The target is an Asp23/Gls24 family envelope stress response protein from Actinomycetota: MEGQASISSEVLARYAADAAREIDGVRGLVASQLYRHRGVRVSSEDGAVSIELHLDVDWGARFPELGRDVQQRVLEYLERMTGSRPAAVNVVIDSVGPSQ

The starting binder is a nanobody, numbered sequentially along its chain: QVQLQESGGGLVQAGGSLRLSCTTSGFTFNPLAISWFRQAPGEEREFVGEISWSNGNTRYADSVKGRFTISRDNAKNTFYLQMNSLKTEDTAVYYCARLRYVVTPSGVSIELDPWGQGTQVTVSS

Computed backbone of the complex, before any changes:
Amino acid sequence: MEGQASISSEVLARYAADAAREIDGVRGLVASQLYRHRGVRVSSEDGAVSIELHLDVDWGARFPELGRDVQQRVLEYLERMTGSRPAAVNVVIDSVGPSQ
Amino acid sequence: QVQLQESGGGLVQAGGSLRLSCTTSGFTFNPLAISWFRQAPGEEREFVGEISWSNGNTRYADSVKGRFTISRDNAKNTFYLQMNSLKTEDTAVYYCARLRYVVTPSGVSIELDPWGQGTQVTVSS
Repeated sequence: MEGQASISSEVLARYAADAAREIDGVRGLVASQLYRHRGVRVSSEDGAVSIELHLDVDWGARFPELGRDVQQRVLEYLERMTGSRPAAVNVVIDSVGPSQ
Repeated sequence: QVQLQESGGGLVQAGGSLRLSCTTSGFTFNPLAISWFRQAPGEEREFVGEISWSNGNTRYADSVKGRFTISRDNAKNTFYLQMNSLKTEDTAVYYCARLRYVVTPSGVSIELDPWGQGTQVTVSS
């Protein structure tokens, strides 16, 4: 008996976005109409999944620390929910919220 | 696709002033930073100055410090380069670029993307 079960890019993107929103300083995700689900781009090569998140962050956020925190949380959450770690998680900080 | 457009360039006499604008299209979000560069014929692009997101901090190349001021309009997606006490050496095409901060498994980097198409500033003696 053969069959292949895989988690859709939309579901992976939703999990990644949910994990990212848990990190203090993340205001939300910056969506693109063309390629990204909820500000998340999912790609797959030979079963190796890569995740790219585009973030809007708080005024005054410490970008390196925030980016690494998001990266780690997404990795941990996707592993827990899907049983495997993505090959890569890239965090792109595109925008910052208003001051104050 | 997000695009940047410079405007406000032109011909001005030495000692004069110009204000350049950098307007974004395609997004309404506040960028991390906007950097200004310039390029004279036959030369590489040269950093002019930058305005940062976190507190509105600015920094400038030594060659323009005290003469140029970068600001933003909170009500618009527009950034300004105010150029005072212009010299003939300020003649160049001026560009704005958006700064992005990228974290990958291998490390962190800063990217300038997108760039504007440029606006010519010519300072005559």

Every structure and outcome here is a computer prediction, with no laboratory measurement behind it.

Is the N30F/Y101V variant predicted to bind less well than the starting design?

Result: No, about as well, and the starting design remains the current lead. Binder positions 30 in CDR1 and 101 in CDR3 keep their backbone hydrogen bonds to target Val96 and Ile93, respectively. Val101 still meets target Phe63 but loses the tyrosine's packing against Pro64 and Ile93. The surviving backbone bonds may explain the tolerance.

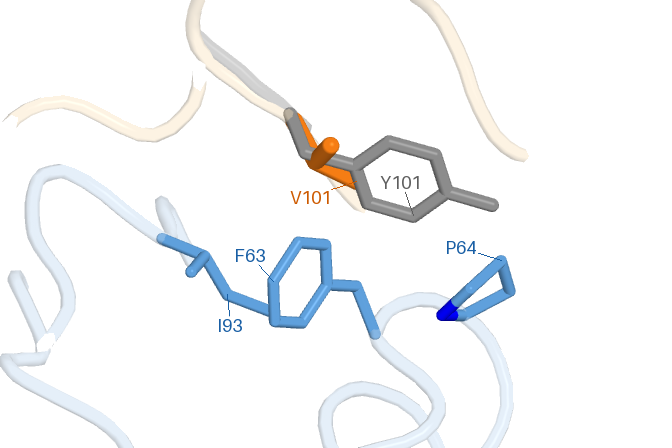
Y101V, with the old side chain gray, the new one orange, and target Phe63, Pro64 and Ile93 blue. Dashes in these pictures mark polar contacts in a single prediction; the discussion ignores those that don't recur across predictions.

Which better describes the N30P/V103I variant: a stronger predicted binder than the current lead, or a weaker one?

Result: A weaker one, with no reliable placement on the target. Proline lacks an amide hydrogen and might disturb backbone pairing with target Val96, but this variant cannot separate the two substitutions.

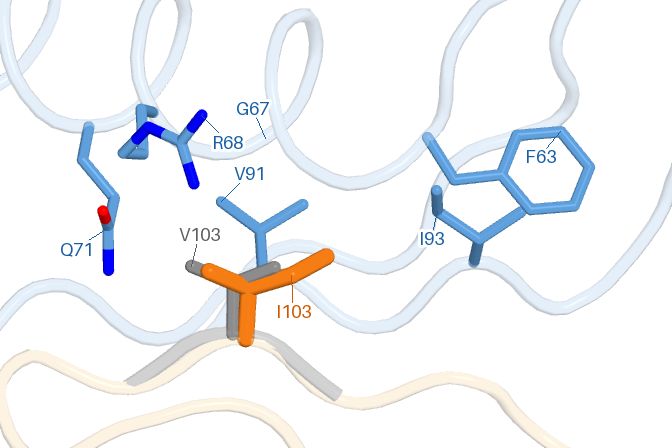
V103I beside target Gly67, Val91 and Ile93.

How should the N30W variant rank against the current lead in predicted binding?

Result: Far below it. The modelled complex is too uncertain to show what becomes of the bond to target Val96. Phenylalanine is tolerated here alongside Y101V, so aromatic character alone seems an unlikely cause.

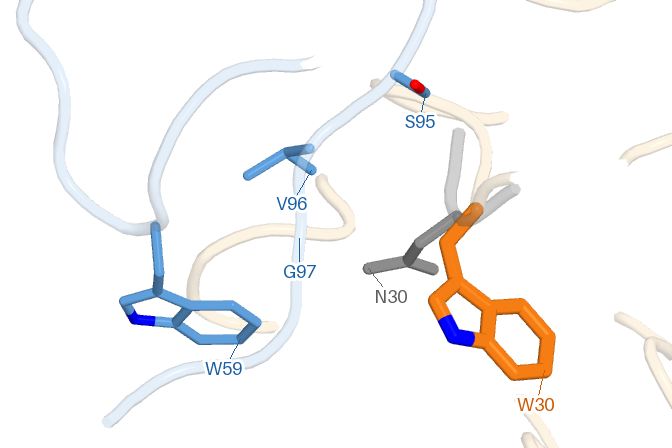
N30W near target Trp59, Ser95 and Val96.

Is the N30S variant expected to bind less well than the current lead?

Result: Yes, less well. Serine is small and polar and could in principle make Asn30's backbone bond to target Val96. No dependable binding geometry emerges, leaving the loss unexplained.

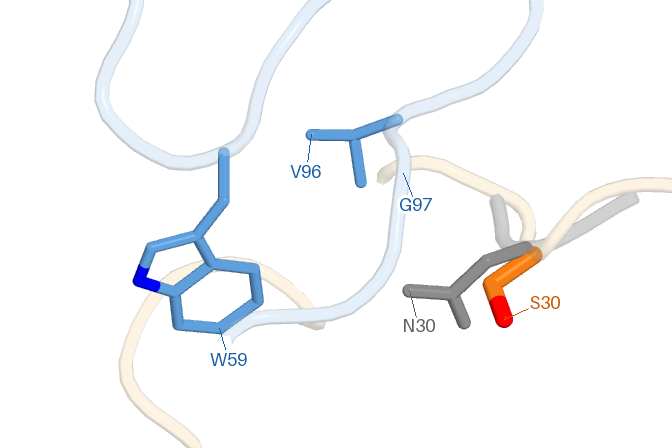
N30S near target Trp59, Val96 and Gly97.

Is the S54W/V103I variant a stronger or a weaker predicted binder than the current lead?

Result: A stronger one, and it becomes the current lead. In CDR2, Trp54 trades serine's backbone hydrogen bond to target Trp59 for packing against target Phe63 and Val96. Binder Ile103 keeps its contact with target Gly67 and its backbone bond to Val91, while its larger side chain also reaches Val91 and Ile93. Either substitution could help by burying more nonpolar surface.

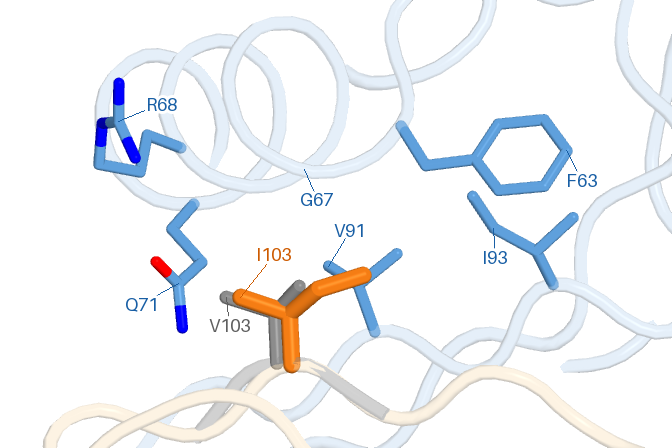
V103I among target Gly67, Gln71, Val91 and Ile93.

Where does the Y101E variant rank against the current lead in modelled binding?

Result: Below it. Glu101 retains the contact with target Phe63 and the backbone bond to Ile93, but stops packing against Pro64 and Ile93; binder Val108 now meets that proline. Valine loses the same contacts without an overall penalty in N30F/Y101V, so the cost may come from placing a charge on a hydrophobic patch.

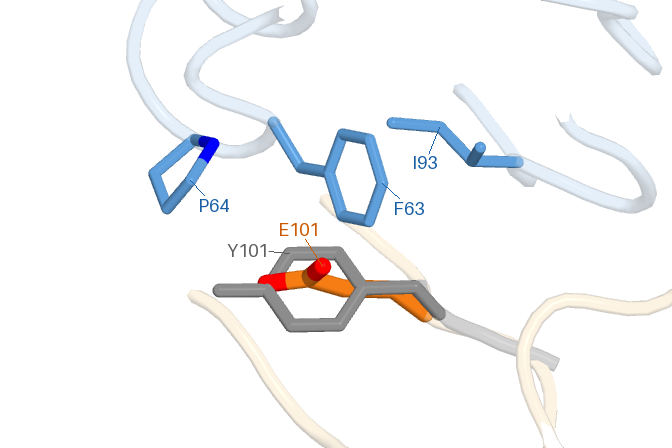
Y101E beside target Phe63, Pro64 and Ile93.

Is the R100I variant predicted to bind less well than the current lead?

Result: No, better, and R100I is carried forward. Binder Arg100 forms a salt bridge with target Asp94, hydrogen-bonds to target His54 and rests against Val92. Isoleucine keeps only the last of these, so the contacts do not explain the gain. Perhaps its branched, nonpolar side chain suits an extended backbone lying along the target's strand.

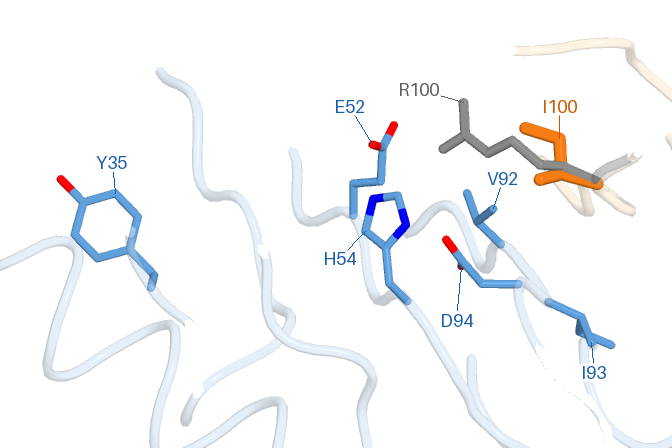
R100I with target His54, Val92 and Asp94.

Which describes the L32T/W54M variant: stronger or weaker in predicted binding than the current lead?

Result: Much weaker, and its position on the target is uncertain. In the current lead, Leu32 lies against target Phe63 and the stretch from Ile93 to Val96, while binder Trp54 also meets Phe63. Shrinking both side chains may undermine this cluster, though their separate effects are unknown.

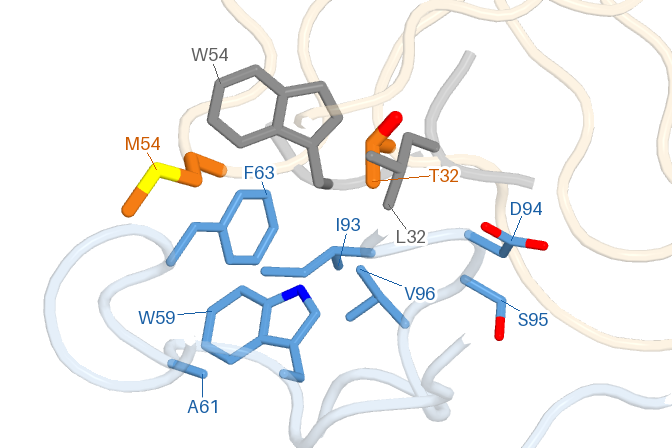
L32T/W54M near target Trp59, Phe63, Ile93 and Val96.

How should the N30P variant be placed against the current lead in computed binding?

Result: Far below it. Binder Asn30 makes backbone hydrogen bonds to target Ser95 and Val96, whereas Pro30 only grazes that loop. Elsewhere, binder Phe29 gains contacts with target Val30 and Asp56, and binder Trp54 shifts from target Phe63 to Trp59. Proline's constrained backbone probably cannot support the original pairing.

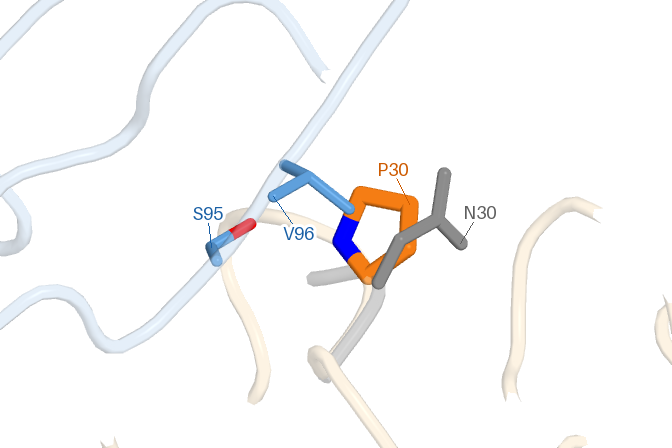
N30P beside target Ser95 and Val96.

Is the L99K variant expected to bind less well than the current lead?

Result: Yes, less well. Neither leucine nor lysine at this CDR3 position touches the target consistently, so direct contacts offer no explanation. The leucine may help hold the binder's loop in shape.

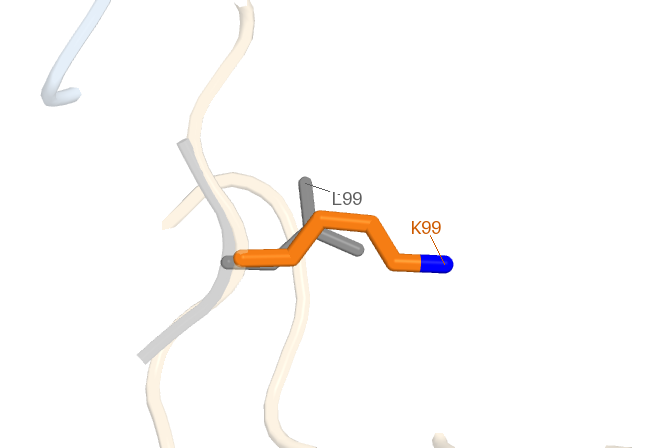
L99K, with no target residue close enough to be drawn.

Is the I100N/I103V variant modelled as a stronger binder than the current lead, or a weaker one?

Result: A weaker one. Binder Asn100 still meets target Val92, now with a polar side chain. Binder Val103 keeps its backbone bond to target Val91 and adds one to Gln71, but no longer packs against Val91 or Ile93. The salt bridge from binder Arg98 to target Asp94 also disappears. Poorer hydrophobic packing is a plausible cause, and either substitution could contribute.

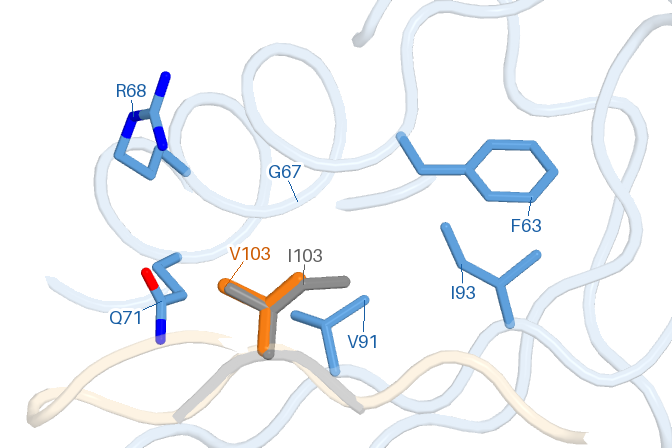
I103V with target Gly67, Gln71, Val91 and Ile93.

Where should the Y101W/I103R variant rank against the current lead in predicted binding?

Result: Far below it, with no trustworthy model of the complex. Binder Tyr101 and Ile103 normally pair with the target strand at Ile93 and Val91 while touching the helix at Phe63, Pro64 and Gly67. A larger ring, a long charged side chain, or both may fit poorly there.

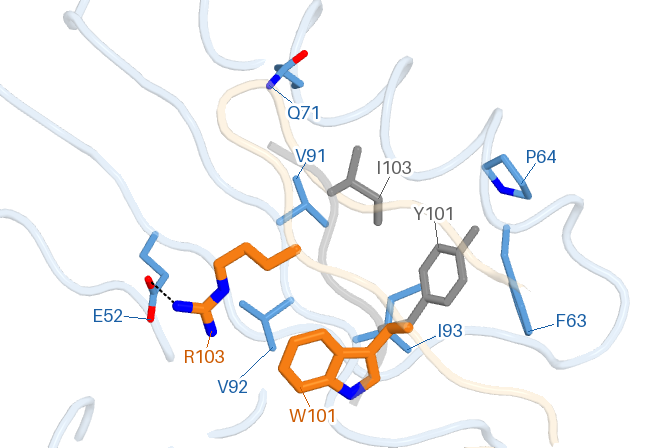
Y101W/I103R among target Phe63, Pro64, Val91 and Ile93.

Is the L32R/V102D variant predicted to bind less well than the current lead?

Result: Yes, far less well, and the new contacts cannot be read with confidence. Both substitutions put charge where the binder had nonpolar packing: Leu32 against target Phe63 and Ile93, and Val102 against target Val92. The cost of stripping water from either charge could account for the drop.

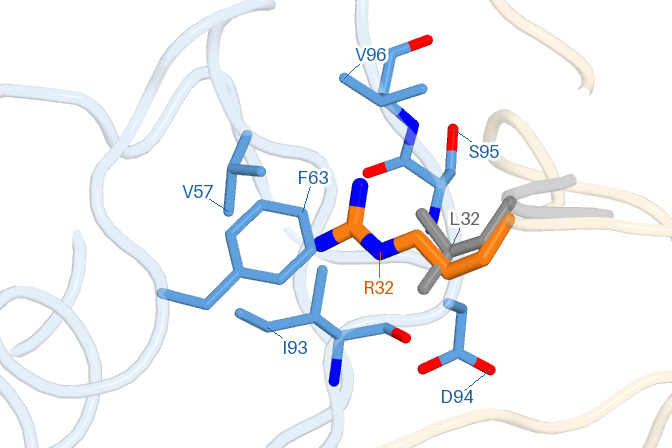
L32R laid onto the earlier design's pose, near target Phe63, Ile93 and Val96.

Which better describes the L112Y variant: a stronger predicted binder than the current lead, or a weaker one?

Result: Neither; it is about equivalent, and the current lead stays. This CDR3 position makes no lasting target contact with either side chain, so the added ring appears to offer the interface nothing.

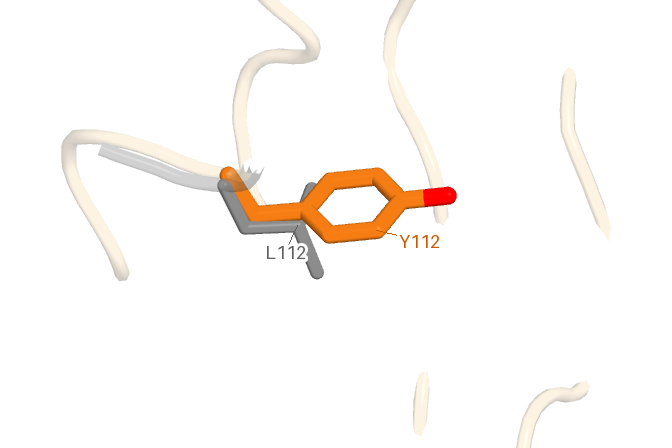
L112Y, with no target residue near enough to show.

How does the N30D/P31L variant rank against the current lead in modelled binding?

Result: Far below it. Binder Asp30 loses the hydrogen bonds to target Ser95 and Val96, and Leu31, like the proline before it, only brushes the target. Binder Phe29 gains a contact with target Val30. Repulsion from target Asp94 or the loss of proline's rigidity could be responsible.

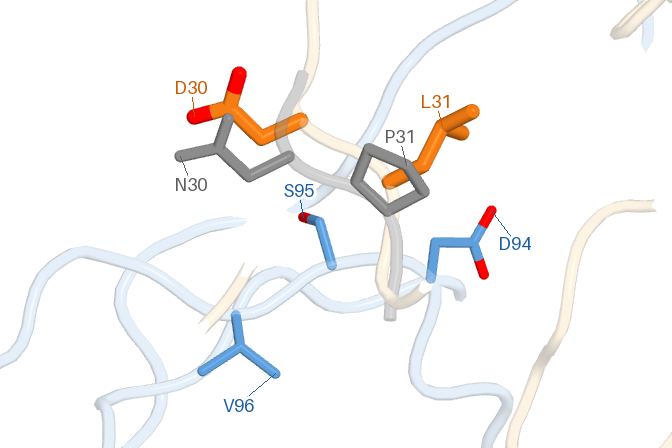
N30D/P31L beside target Asp94, Ser95 and Val96.

Is the L32M variant expected to bind less well than the current lead?

Result: Yes, less well. Met32 still reaches target Phe63 and Ile93 but loses Asp94, Ser95 and Val96, and binder Trp54 moves from target Phe63 to Trp59. Since methionine is also hydrophobic, leucine's branched shape seems to matter.

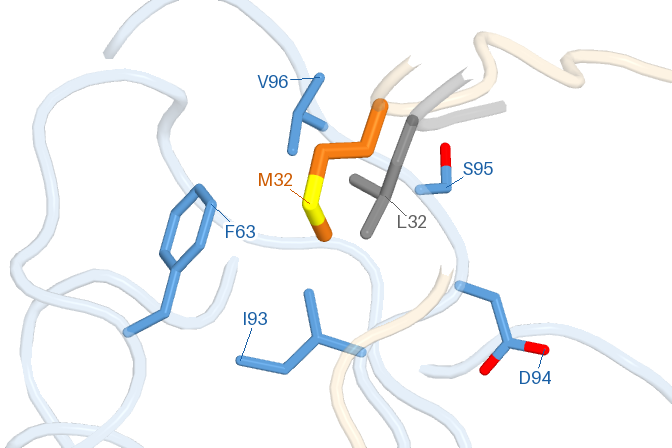
L32M with target Phe63 and Ile93 through Val96.

Is the W54I variant a stronger or a weaker predicted binder than the current lead?

Result: A stronger one, and it becomes the current lead. Ile54 gives up tryptophan's contact with target Phe63 and recovers the backbone hydrogen bond to target Trp59 seen with serine. A smaller side chain may let CDR2 settle more comfortably, which hints that the gain from S54W/V103I need not depend on the ring.

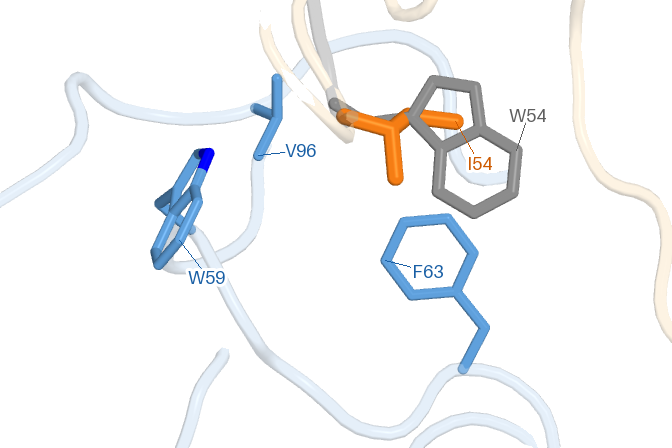
W54I near target Trp59, Phe63 and Val96.

How should the R98W/Y101V variant rank against the current lead in predicted binding?

Result: Below it. Binder Trp98 replaces the salt bridge to target Asp94 with a hydrogen bond to that residue's backbone. Binder Val101 loses packing against target Pro64 and Ile93, and binder Leu32 loses target Asp94 and Val96. New contacts from binder Gln1 to target Ser32 and Tyr35, and from binder Phe29 to target Ser95, apparently fail to compensate. Neither substitution can be blamed alone.

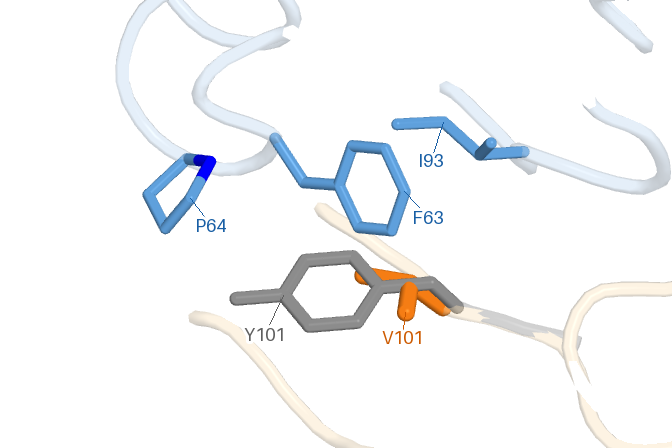
Y101V beside target Phe63, Pro64 and Ile93.

The best design overall carries S54I/R100I/V103I, has a confidently modelled interface, and is predicted to bind far better than the start: QVQLQESGGGLVQAGGSLRLSCTTSGFTFNPLAISWFRQAPGEEREFVGEISWINGNTRYADSVKGRFTISRDNAKNTFYLQMNSLKTEDTAVYYCARLIYVITPSGVSIELDPWGQGTQVTVSS

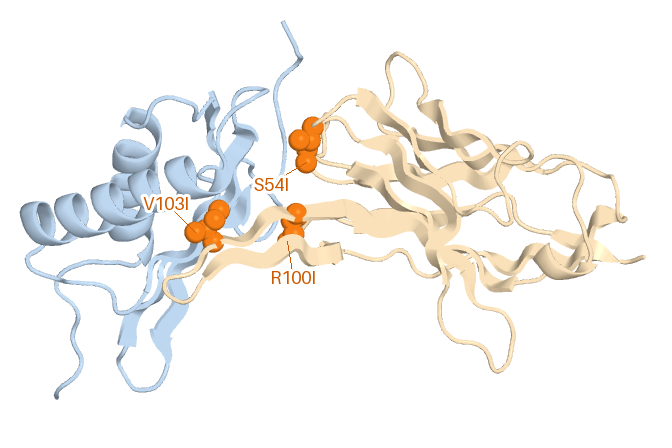
The whole final complex, with the target pale blue, the binder pale orange, and the S54I/R100I/V103I side chains as orange spheres.

The predictions favor a binder whose CDR3 pairs backbone to backbone with target Val91 and Ile93 and covers the surrounding surface with largely hydrophobic side chains. On the binder, that means Ile100 and Val102 against target Val92, Tyr101 against target Phe63, Pro64 and Ile93, and Ile103 between the target's strand and Gly67. Binder Arg98 supplies a positive partner for target Asp94.

In the binder's other loops, they favor Leu32 spanning target Phe63 and Ile93 through Val96, Asn30 holding the backbone bond to target Val96, and isoleucine over tryptophan at position 54. Binder Leu99 is worth keeping despite its lack of steady contact. The predictions argue against proline, tryptophan or serine at binder position 30, methionine at 32 and glutamate at 101. With less certainty, because those substitutions come in pairs, they also discourage charge at 30, 32, 102 and 103.